A binder for this site on a histone acetyltransferase from an unclassified Halobacteriales archaeon faced a mixed chemical problem. Leucine, valine and alanine side chains lay among arginines, aspartates and loop backbone, so covering the nonpolar surface risked stripping water from polar groups close by. The starting binder was a 66-residue minibinder that met the site with two helices and their adjoining loops.

Target sequence: MTDRLPVGGVQPSQPYVDATRLRSALSWFDADDPSYDPIPVIRLGEHDAAAARLDEPLDRPVALDGHTRALLAHLAGAETLRVERAEPDPALELDLDLYAECVGWCREAGVTRISDLVGRVVSPETFEREWIEQCHASPLYTGSEE

Starting binder sequence: MKKKKKIKMSPKQLIKIYKRFLEDYNSNPEKNNTKIRYDAHDFFRDAIIEMLGLDNYEELEKLLKE

The two are predicted to dock like this:
């Protein structure tokens, strides 16, 4: 079920945007017709184990994916994002503990809303070095996000 | 599963997006002192120049005044 949330009401789960992905999205993104797939979000603070990993309470949904298109929607002047709620489901294998750790890293980097990604568009090499390797080094990483 | 329309943004839309990027980028000057932020600016500018078919950023700056 698709919904809409204020752009400033969504917490990113990654502190960077890959420049190659951004360039590709610029080629297909329609600023006047929201044709992008909805942003998958989850209310991480409602899940006790994951919420306990956060230094501060989180009352905003967390974007699980779609940071590039969310950034472009913001830059195109959107006041709201098209979202869909992801539900934790063993069949889907959502790793809420890892997402809580990712949110913590975003907060430490000063990334608490989509607009904070504006200055964090990086080369694929930097994205790999500064983000992917950080995730893979976490004890919480299981390799399921290949 | 998901079907997406392949629509190329107009030059007008690209300029609008770039102006918004600059507005947001410049509104946080204390963050502008890092290599990551300088690189992000350069990547975005160069992408817009390429997509508009411009030869240089002097041409881009001219379009931004409109």
């Amino acid at each position: 079920m698709t919904d809409r949330l204020p752009v400033g009401g969504v917490q990113p789960s990654q502190p960077y945007v890959d420049a190659t992905r951004l360039r590709s999205a610029l080629s297909w993104f329609d600023a006047d017709d929201p044709s992008y797939d909805p942003i998958p979000v989850i209310r991480l603070g409602e899940h006790d184990a994951a919420a306990a990993r956060l230094d501060e309470p989180l009352d905003r949904p967390v974007a699980l994916d779609g940071h590039t298109r969310a950034l472009l929607a913001h830059l195109a002047g959107a006041e709201t994002l098209r979202v869909e709620r992801a539900e934790p489901d063993p069949a889907l294998e959502l790793d809420l503990d890892l997402y809580a750790e990712c949110v913590g890293w975003c907060r430490e980097a000063g990334v608490t809303r989509i607009s904070d990604l504006v200055g964090r568009v990086v080369s694929p090499e930097t994205f790999e070095r500064e983000w992917i390797e950080q995730c893979h080094a976490s004890p919480l990483y299981t390799g399921s996000e290949e | 599963m998901k079907k997406k329309k392949k629509i190329k943004m107009s030059p007008k839309q690209l300029i609008k997006i770039y102006k918004r990027f600059l507005e947001d980028y410049n509104s946080n000057p204390e963050k502008n002192n890092t290599k990551i932020r300088y690189d992000a600016h350069d990547f975005f500018r160069d992408a817009i120049i390429e997509m508009l078919g411009l030869d240089n950023y002097e041409e881009l700056e001219k379009l931004l005044k409109e």

All structures and effects described here came from comparing computer-predicted complexes, and none was measured. Each design introduced mutations into the baseline, the best binder found up to that point.

## Design 1: Y25L

Tyr25, in the binder's first helix, only grazed the target's Val118. Replacing it with leucine gave a predicted gain in binding, and this design became the baseline. Leu25 lightly touched both Val118 and Gly119. Elsewhere, the binder's Met9 gained contact with target Ala31, while its Ile36 and Arg37 lost contact with target Tyr16 and Gly119, respectively. The smaller side chain may have let the helix settle better, although such faint contacts explained little.

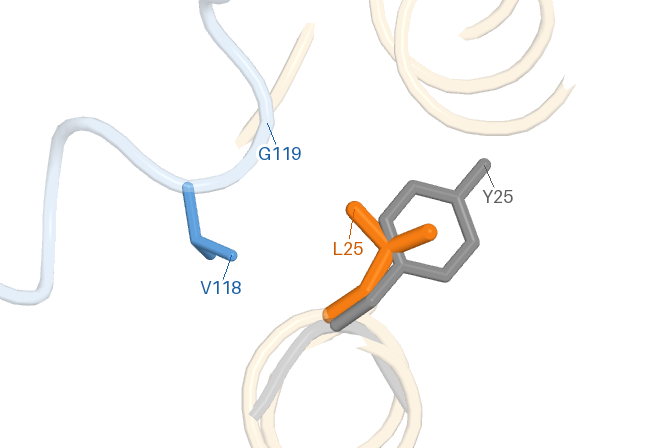
Y25L beside target Val118 and Gly119, with the old side chain in gray, the new one in orange and target residues in blue. Dashes in these pictures mark polar contacts in a single prediction; the text follows the consensus of the predictions, so the two can differ.

## Design 2: L25A

The new Leu25, at the edge of target Val118 and Gly119, was shortened to alanine. The result was less likely to bind, by the model. Ala25 brushed only Val118, and the binder's Ile7, Met9 and Phe21 lost their respective contacts with target Ser27, Ala31 and Leu75. A methyl group was probably too small to support the surrounding packing.

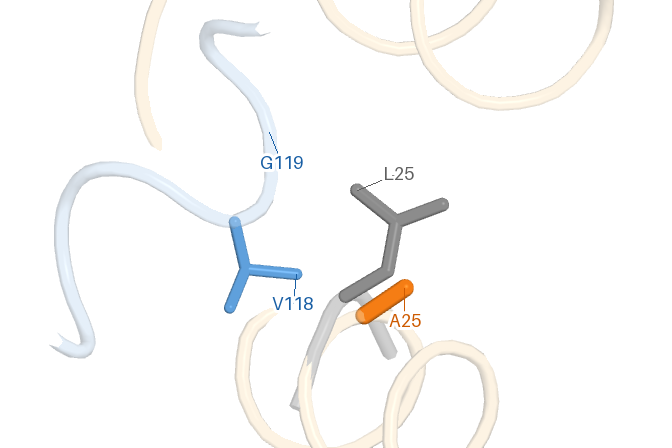
L25A with target Val118 and Gly119.

## Design 3: L25I

The same leucine, lightly touching target Val118 and Gly119, was exchanged for its isomer. This was predicted to diminish binding. Ile25 grazed only Gly119, and the binder again lost its contacts from Met9 to target Ala31 and from Phe21 to target Leu75. Shape evidently mattered as well as size, perhaps because isoleucine branches close to the backbone and fits a helix less easily.

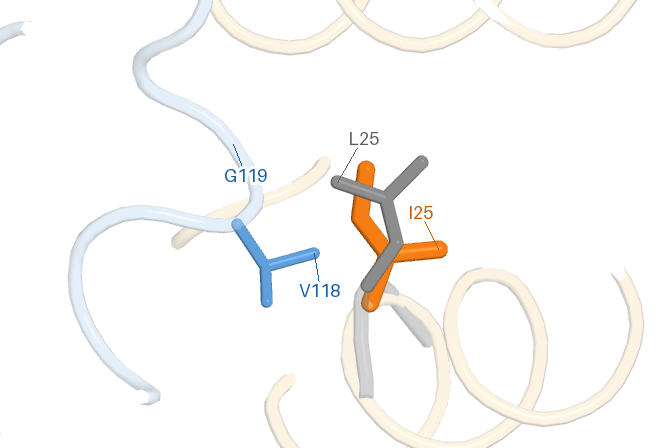
L25I with target Val118 and Gly119.

## Design 4: A47Y

Ala47, in the binder's second helix, just reached target Arg23 and Leu26. Tyrosine there left predicted binding essentially unchanged, and the baseline stood. The ring rested against both residues, and the binder's Leu25 drew closer to target Val118. The position thus had room for a large side chain, but the added contact brought no evident benefit.

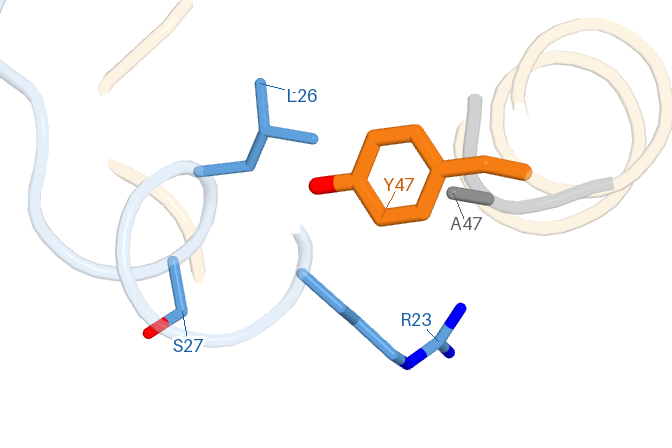
A47Y with target Arg23, Leu26 and Ser27.

## Design 5: F44G

Phe44, in the second helix, lay against target Leu22 and Leu75. Removing its side chain produced a predicted loss. Gly44 made no lasting contact, and the neighboring binder residue Phe43 came away from target Val121. The ring had probably contributed by shielding the leucines from water, although glycine's tendency to destabilize helices could also have played a part.

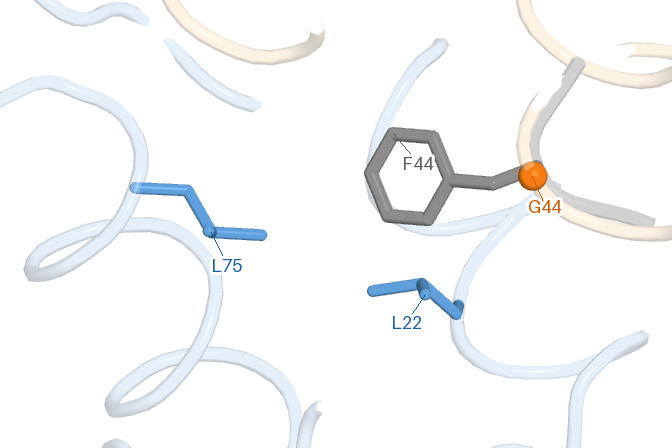
F44G with target Leu22 and Leu75.

## Design 6: M9R/F21W/A47R

Met9, in the binder's N-terminal loop, nestled against target Leu26, Phe29 and Ala31. Phe21, in the first helix, met target Leu75 and Val118, and Ala47 skimmed Arg23 and Leu26. Together, the mutations were predicted to diminish binding.

Arg9 hydrogen-bonded to the backbone of Leu26 and Phe29 but kept nonpolar contact only with Leu26. Trp21 retained the old partners and added a hydrogen bond to the Val118 backbone, while Arg47 brought positive charge close to Arg23. The binder shifted, breaking the hydrogen bond from its Gln13 to target Asp32. Repulsion and lost nonpolar contact may have outweighed the new bonds, but no single mutation could be blamed.

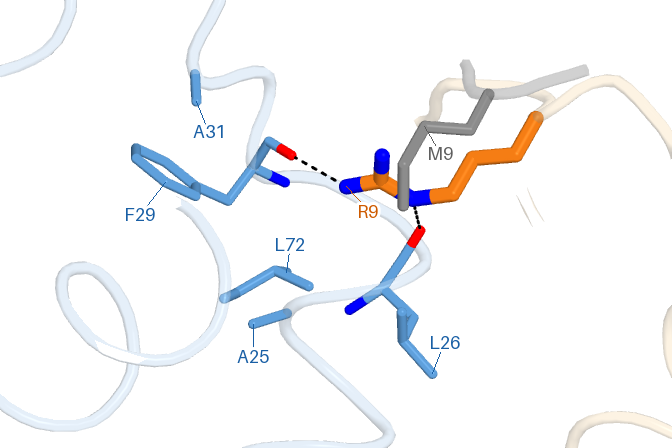
M9R with target Leu26, Phe29, Ala31 and nearby residues.

## Design 7: D46E

Asp46, in the second helix, made only glancing contact with target Arg23. Lengthening it to glutamate made little difference to predicted binding, and the mutation was not kept. Glu46 found no stable partner despite the nearby positive charge, which suggested a position too peripheral to pair with the arginine.

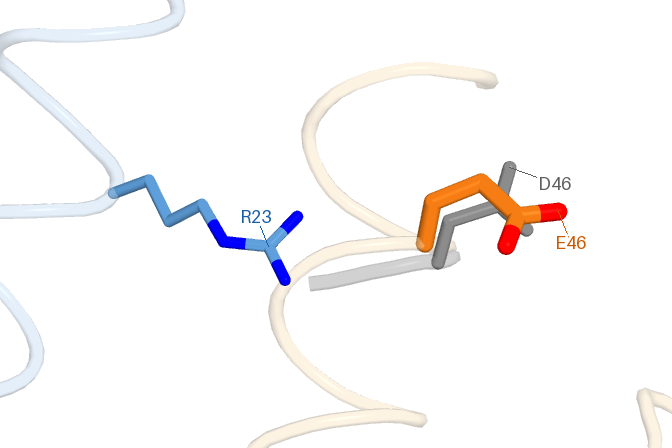
D46E with target Arg23.

## Design 8: N32L

Asn32, in the loop between the binder's helices, had no persistent contact with the target. With leucine in its place, the design was about as likely to bind, by the model, and the baseline was retained. Leu32 brushed target Gly119 and Arg120, presumably burying too little surface to matter.

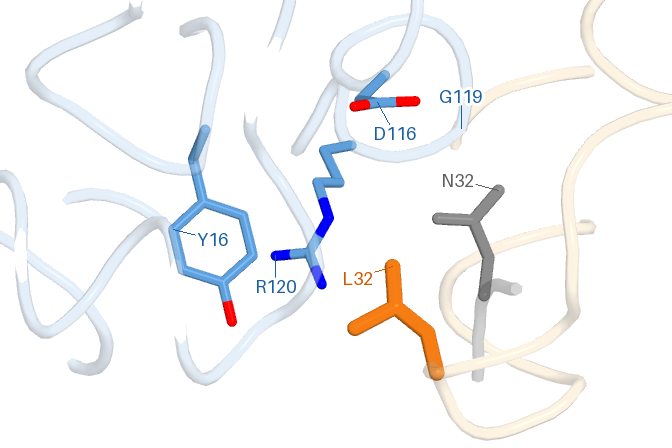
N32L with target Tyr16, Asp116, Gly119 and Arg120.

## Design 9: K6M/D24F/L25K

The binder's loop residue Lys6 grazed target Ser27. In the first helix, Asp24 hydrogen-bonded to target His74 and leaned on Val118, while Leu25 skirted Val118 and Gly119. Changing all three caused a large predicted loss.

Met6 had no regular partner, Phe24 touched His74 and Val118 without the hydrogen bond, and Lys25 only just reached Val118. The binder's Met9 and Phe21 once more lost target Ala31 and Leu75, although its Arg20 gained a bond to the Leu75 backbone. Giving up both the His74 bond and the favorable leucine was a plausible cause, but their shares could not be separated.

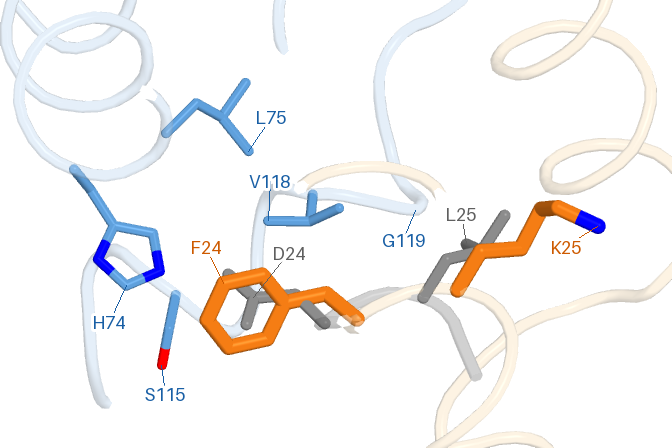
D24F/L25K with target His74, Leu75, Val118 and Gly119.

## Design 10: F21M/L25Y/F43L

In the baseline, Phe21 contacted target Leu75 and Val118, Leu25 lightly touched Val118 and Gly119, and Phe43, in the second helix, covered Ala19 and Val121. The combination was roughly neutral for predicted binding and was set aside.

Met21 kept only Val118, Tyr25 made no consistent contact, and Leu43 added Val122 to the old partners. The hydrogen bond from binder Asp24 to target His74 disappeared, so losing it was not always costly overall. Gains along the second helix, including contacts from Arg37 to target Gly119 and from Ala40 to target Arg120, may have offset losses along the first.

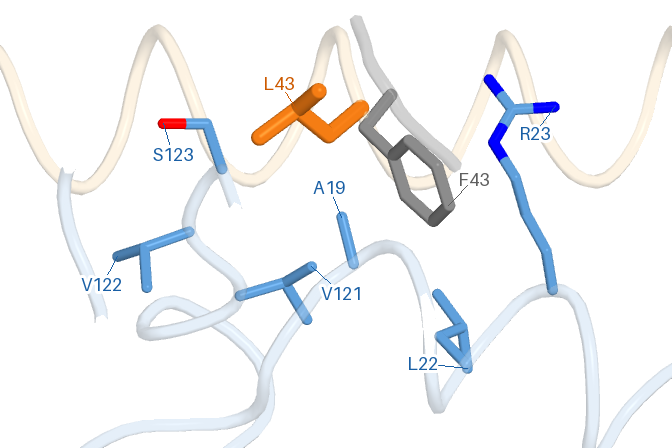
F43L with target Ala19, Val121, Val122 and neighboring residues.

## Design 11: K31Y/F43L/F44D

Lys31, in the binder's connecting loop, had no stable partner in the baseline. Phe43 lay on target Ala19 and Val121, and Phe44 on Leu22 and Leu75. The triple mutant was far less likely to bind, by the model.

The binder moved on the target. Tyr31 remained unengaged, Leu43 traded its nonpolar contacts for a backbone hydrogen bond to Arg23, and Asp44 only skimmed Ala19, Leu22, Arg23 and Val121. Since F43L had appeared in a neutral design and F44G had been unfavorable alone, the likeliest cause was a carboxylate replacing the ring on a hydrophobic patch, though this was not tested separately.

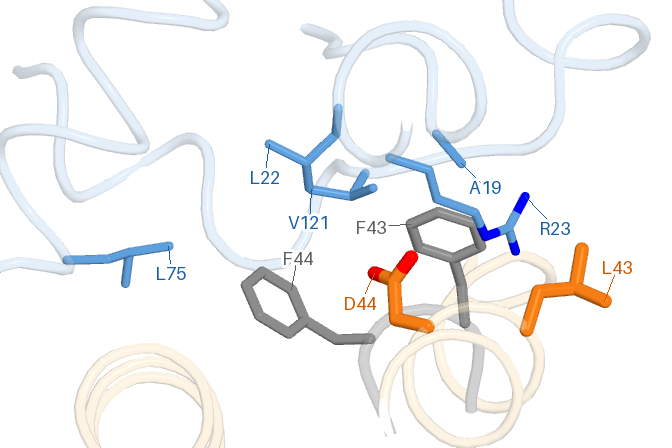
F43L/F44D with target Ala19, Leu22, Arg23, Leu75 and Val121.

## Design 12: K31R

The unengaged Lys31 was next replaced by arginine, preserving its charge. Predicted binding stayed much the same, so lysine remained. Arg31 did form a salt bridge with target Asp116, but an ion pair on a flexible loop may scarcely repay the cost of shedding water and restricting motion.

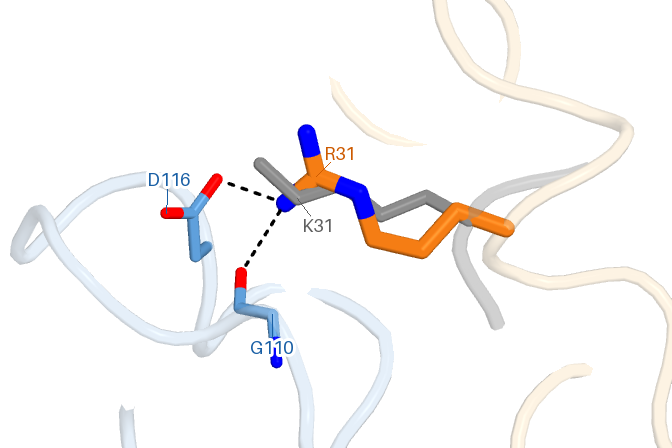
K31R with target Gly110 and Asp116.

## Design 13: A40S

Ala40, in the second helix, sat against target Gly119 and Val121. Serine there was predicted to boost binding, and the design became the new baseline.

Ser40 preserved those contacts, added Arg120, and hydrogen-bonded to the backbone of Val118, Arg120 and Val121. The binder's Lys31 also bonded to the backbone of target Gly110, and its Leu25 closed on Val118. The hydroxyl probably suited this close approach because it satisfied the target's main-chain polar groups while adding very little bulk.

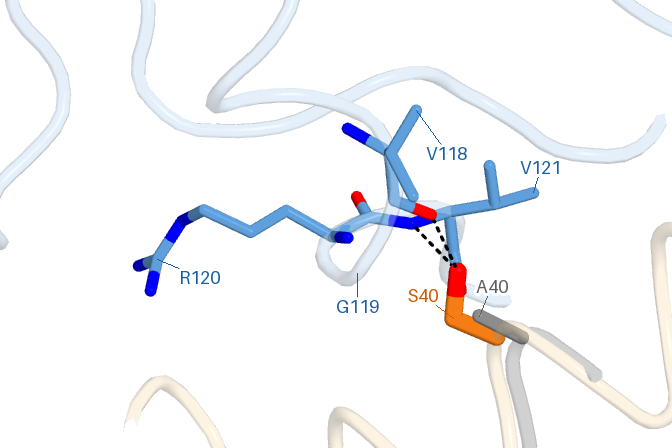
A40S with target Val118, Gly119, Arg120 and Val121.

## Design 14: F21Y/N32L/R37S

In this baseline, Phe21 still met target Leu75 and Val118, Asn32 now hydrogen-bonded to Arg120, and Arg37, in the second helix, grazed Gly119. Mutating them together led to a predicted loss.

Tyr21 kept Val118 but not Leu75, Leu32 had no lasting contact, and Ser37 remained at the fringe of Gly119. N32L had been neutral earlier, but here it removed a hydrogen bond. That loss or the poorer coverage of Leu75 could have accounted for the result.

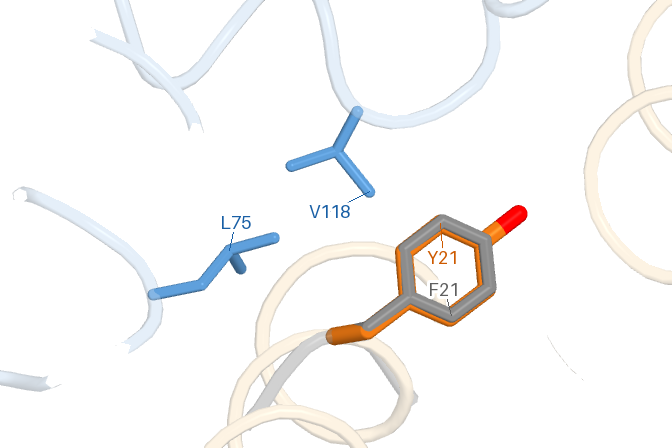
F21Y with target Leu75 and Val118.

## Design 15: D39E

Asp39, next to the binder's Ser40, lightly touched target Val121. Extending it to glutamate was predicted to diminish binding. Glu39 brushed Val121 and Thr126, while the binder's Lys31, Phe43 and Ile48 lost packing against target Gly110, Val121 and Leu26, respectively. The longer side chain may have nudged the helix, but its own contacts offered no clear explanation.

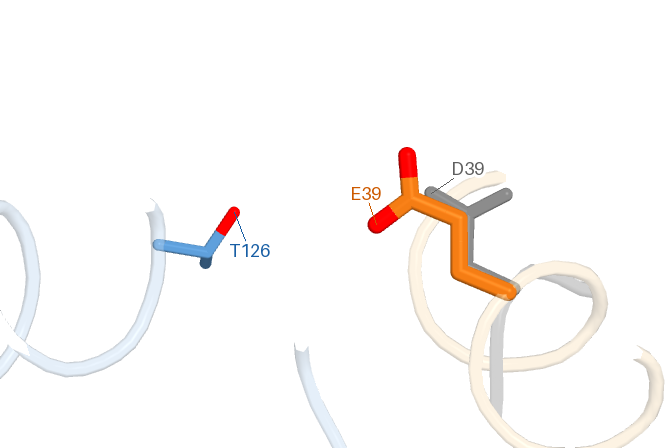
D39E with target Thr126.

## Design 16: I7T/N28L/F43E

Of the binder's loop residues, Ile7 skimmed target Leu26 and Ser27, and Asn28 had no regular partner. Phe43 by now covered target Ala19, Val121, Val122 and Ser123. With all three mutated, the design was more likely to bind, by the model, and replaced the baseline.

Thr7 hydrogen-bonded to the Leu26 backbone, and Leu28 settled on Val118. Glu43 retained Ala19, Val121 and Val122 and formed a salt bridge with Arg23, its methylene groups apparently standing in for part of the ring. The binder's Lys31 lost its links to target Gly110 and Asp116. Each new side chain suited its surroundings, but the gain could be credited only to the set.

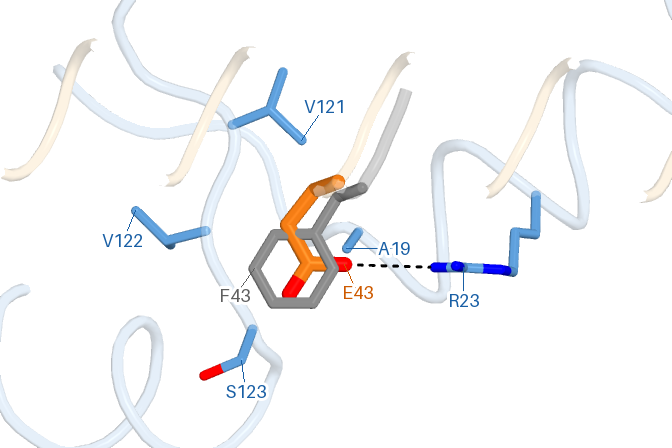
F43E with target Ala19, Arg23, Val121, Val122 and Ser123.

## What the site required

Design 16, carrying I7T/Y25L/N28L/A40S/F43E, was the best overall. It had a confidently modelled interface and was predicted to bind far better than the starting binder.

Final binder sequence: MKKKKKTKMSPKQLIKIYKRFLEDLNSLPEKNNTKIRYDSHDEFRDAIIEMLGLDNYEELEKLLKE

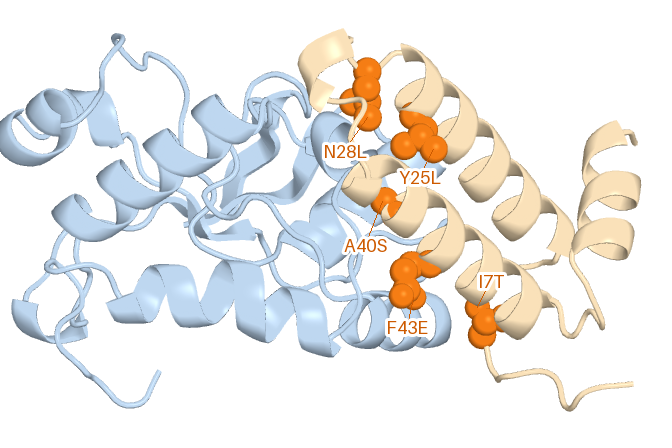
The final complex, with the target in pale blue, the binder in pale orange and side chains that differ from the start as orange spheres.

The predictions favored a hydrophobic center, with binder Phe44 on target Leu22 and Leu75, and binder Phe21 on target Leu75 and Val118. Beside Val118, leucine was preferred at binder position 25 over tyrosine, alanine or isoleucine, and Leu28 extended that nonpolar cover. Binder Met9 lay against target Leu26, Phe29 and Ala31, and Asp24 bonded to target His74, though neither was tested alone.

Among polar contacts, the clearest preference was for a small hydroxyl side chain at binder position 40, facing the target backbone from Val118 to Val121. The best design also placed threonine at position 7 against the backbone of target Leu26, and glutamates at positions 43 and 50 near target Arg23.

The predictions argued against removing the ring at binder position 44 or lengthening Asp39. On the weaker evidence of combined mutations, they also disfavored charge on the target's leucine patches and positive charge beside its Arg23. Extra contacts from binder positions 31, 32 and 47 brought no predicted benefit by themselves.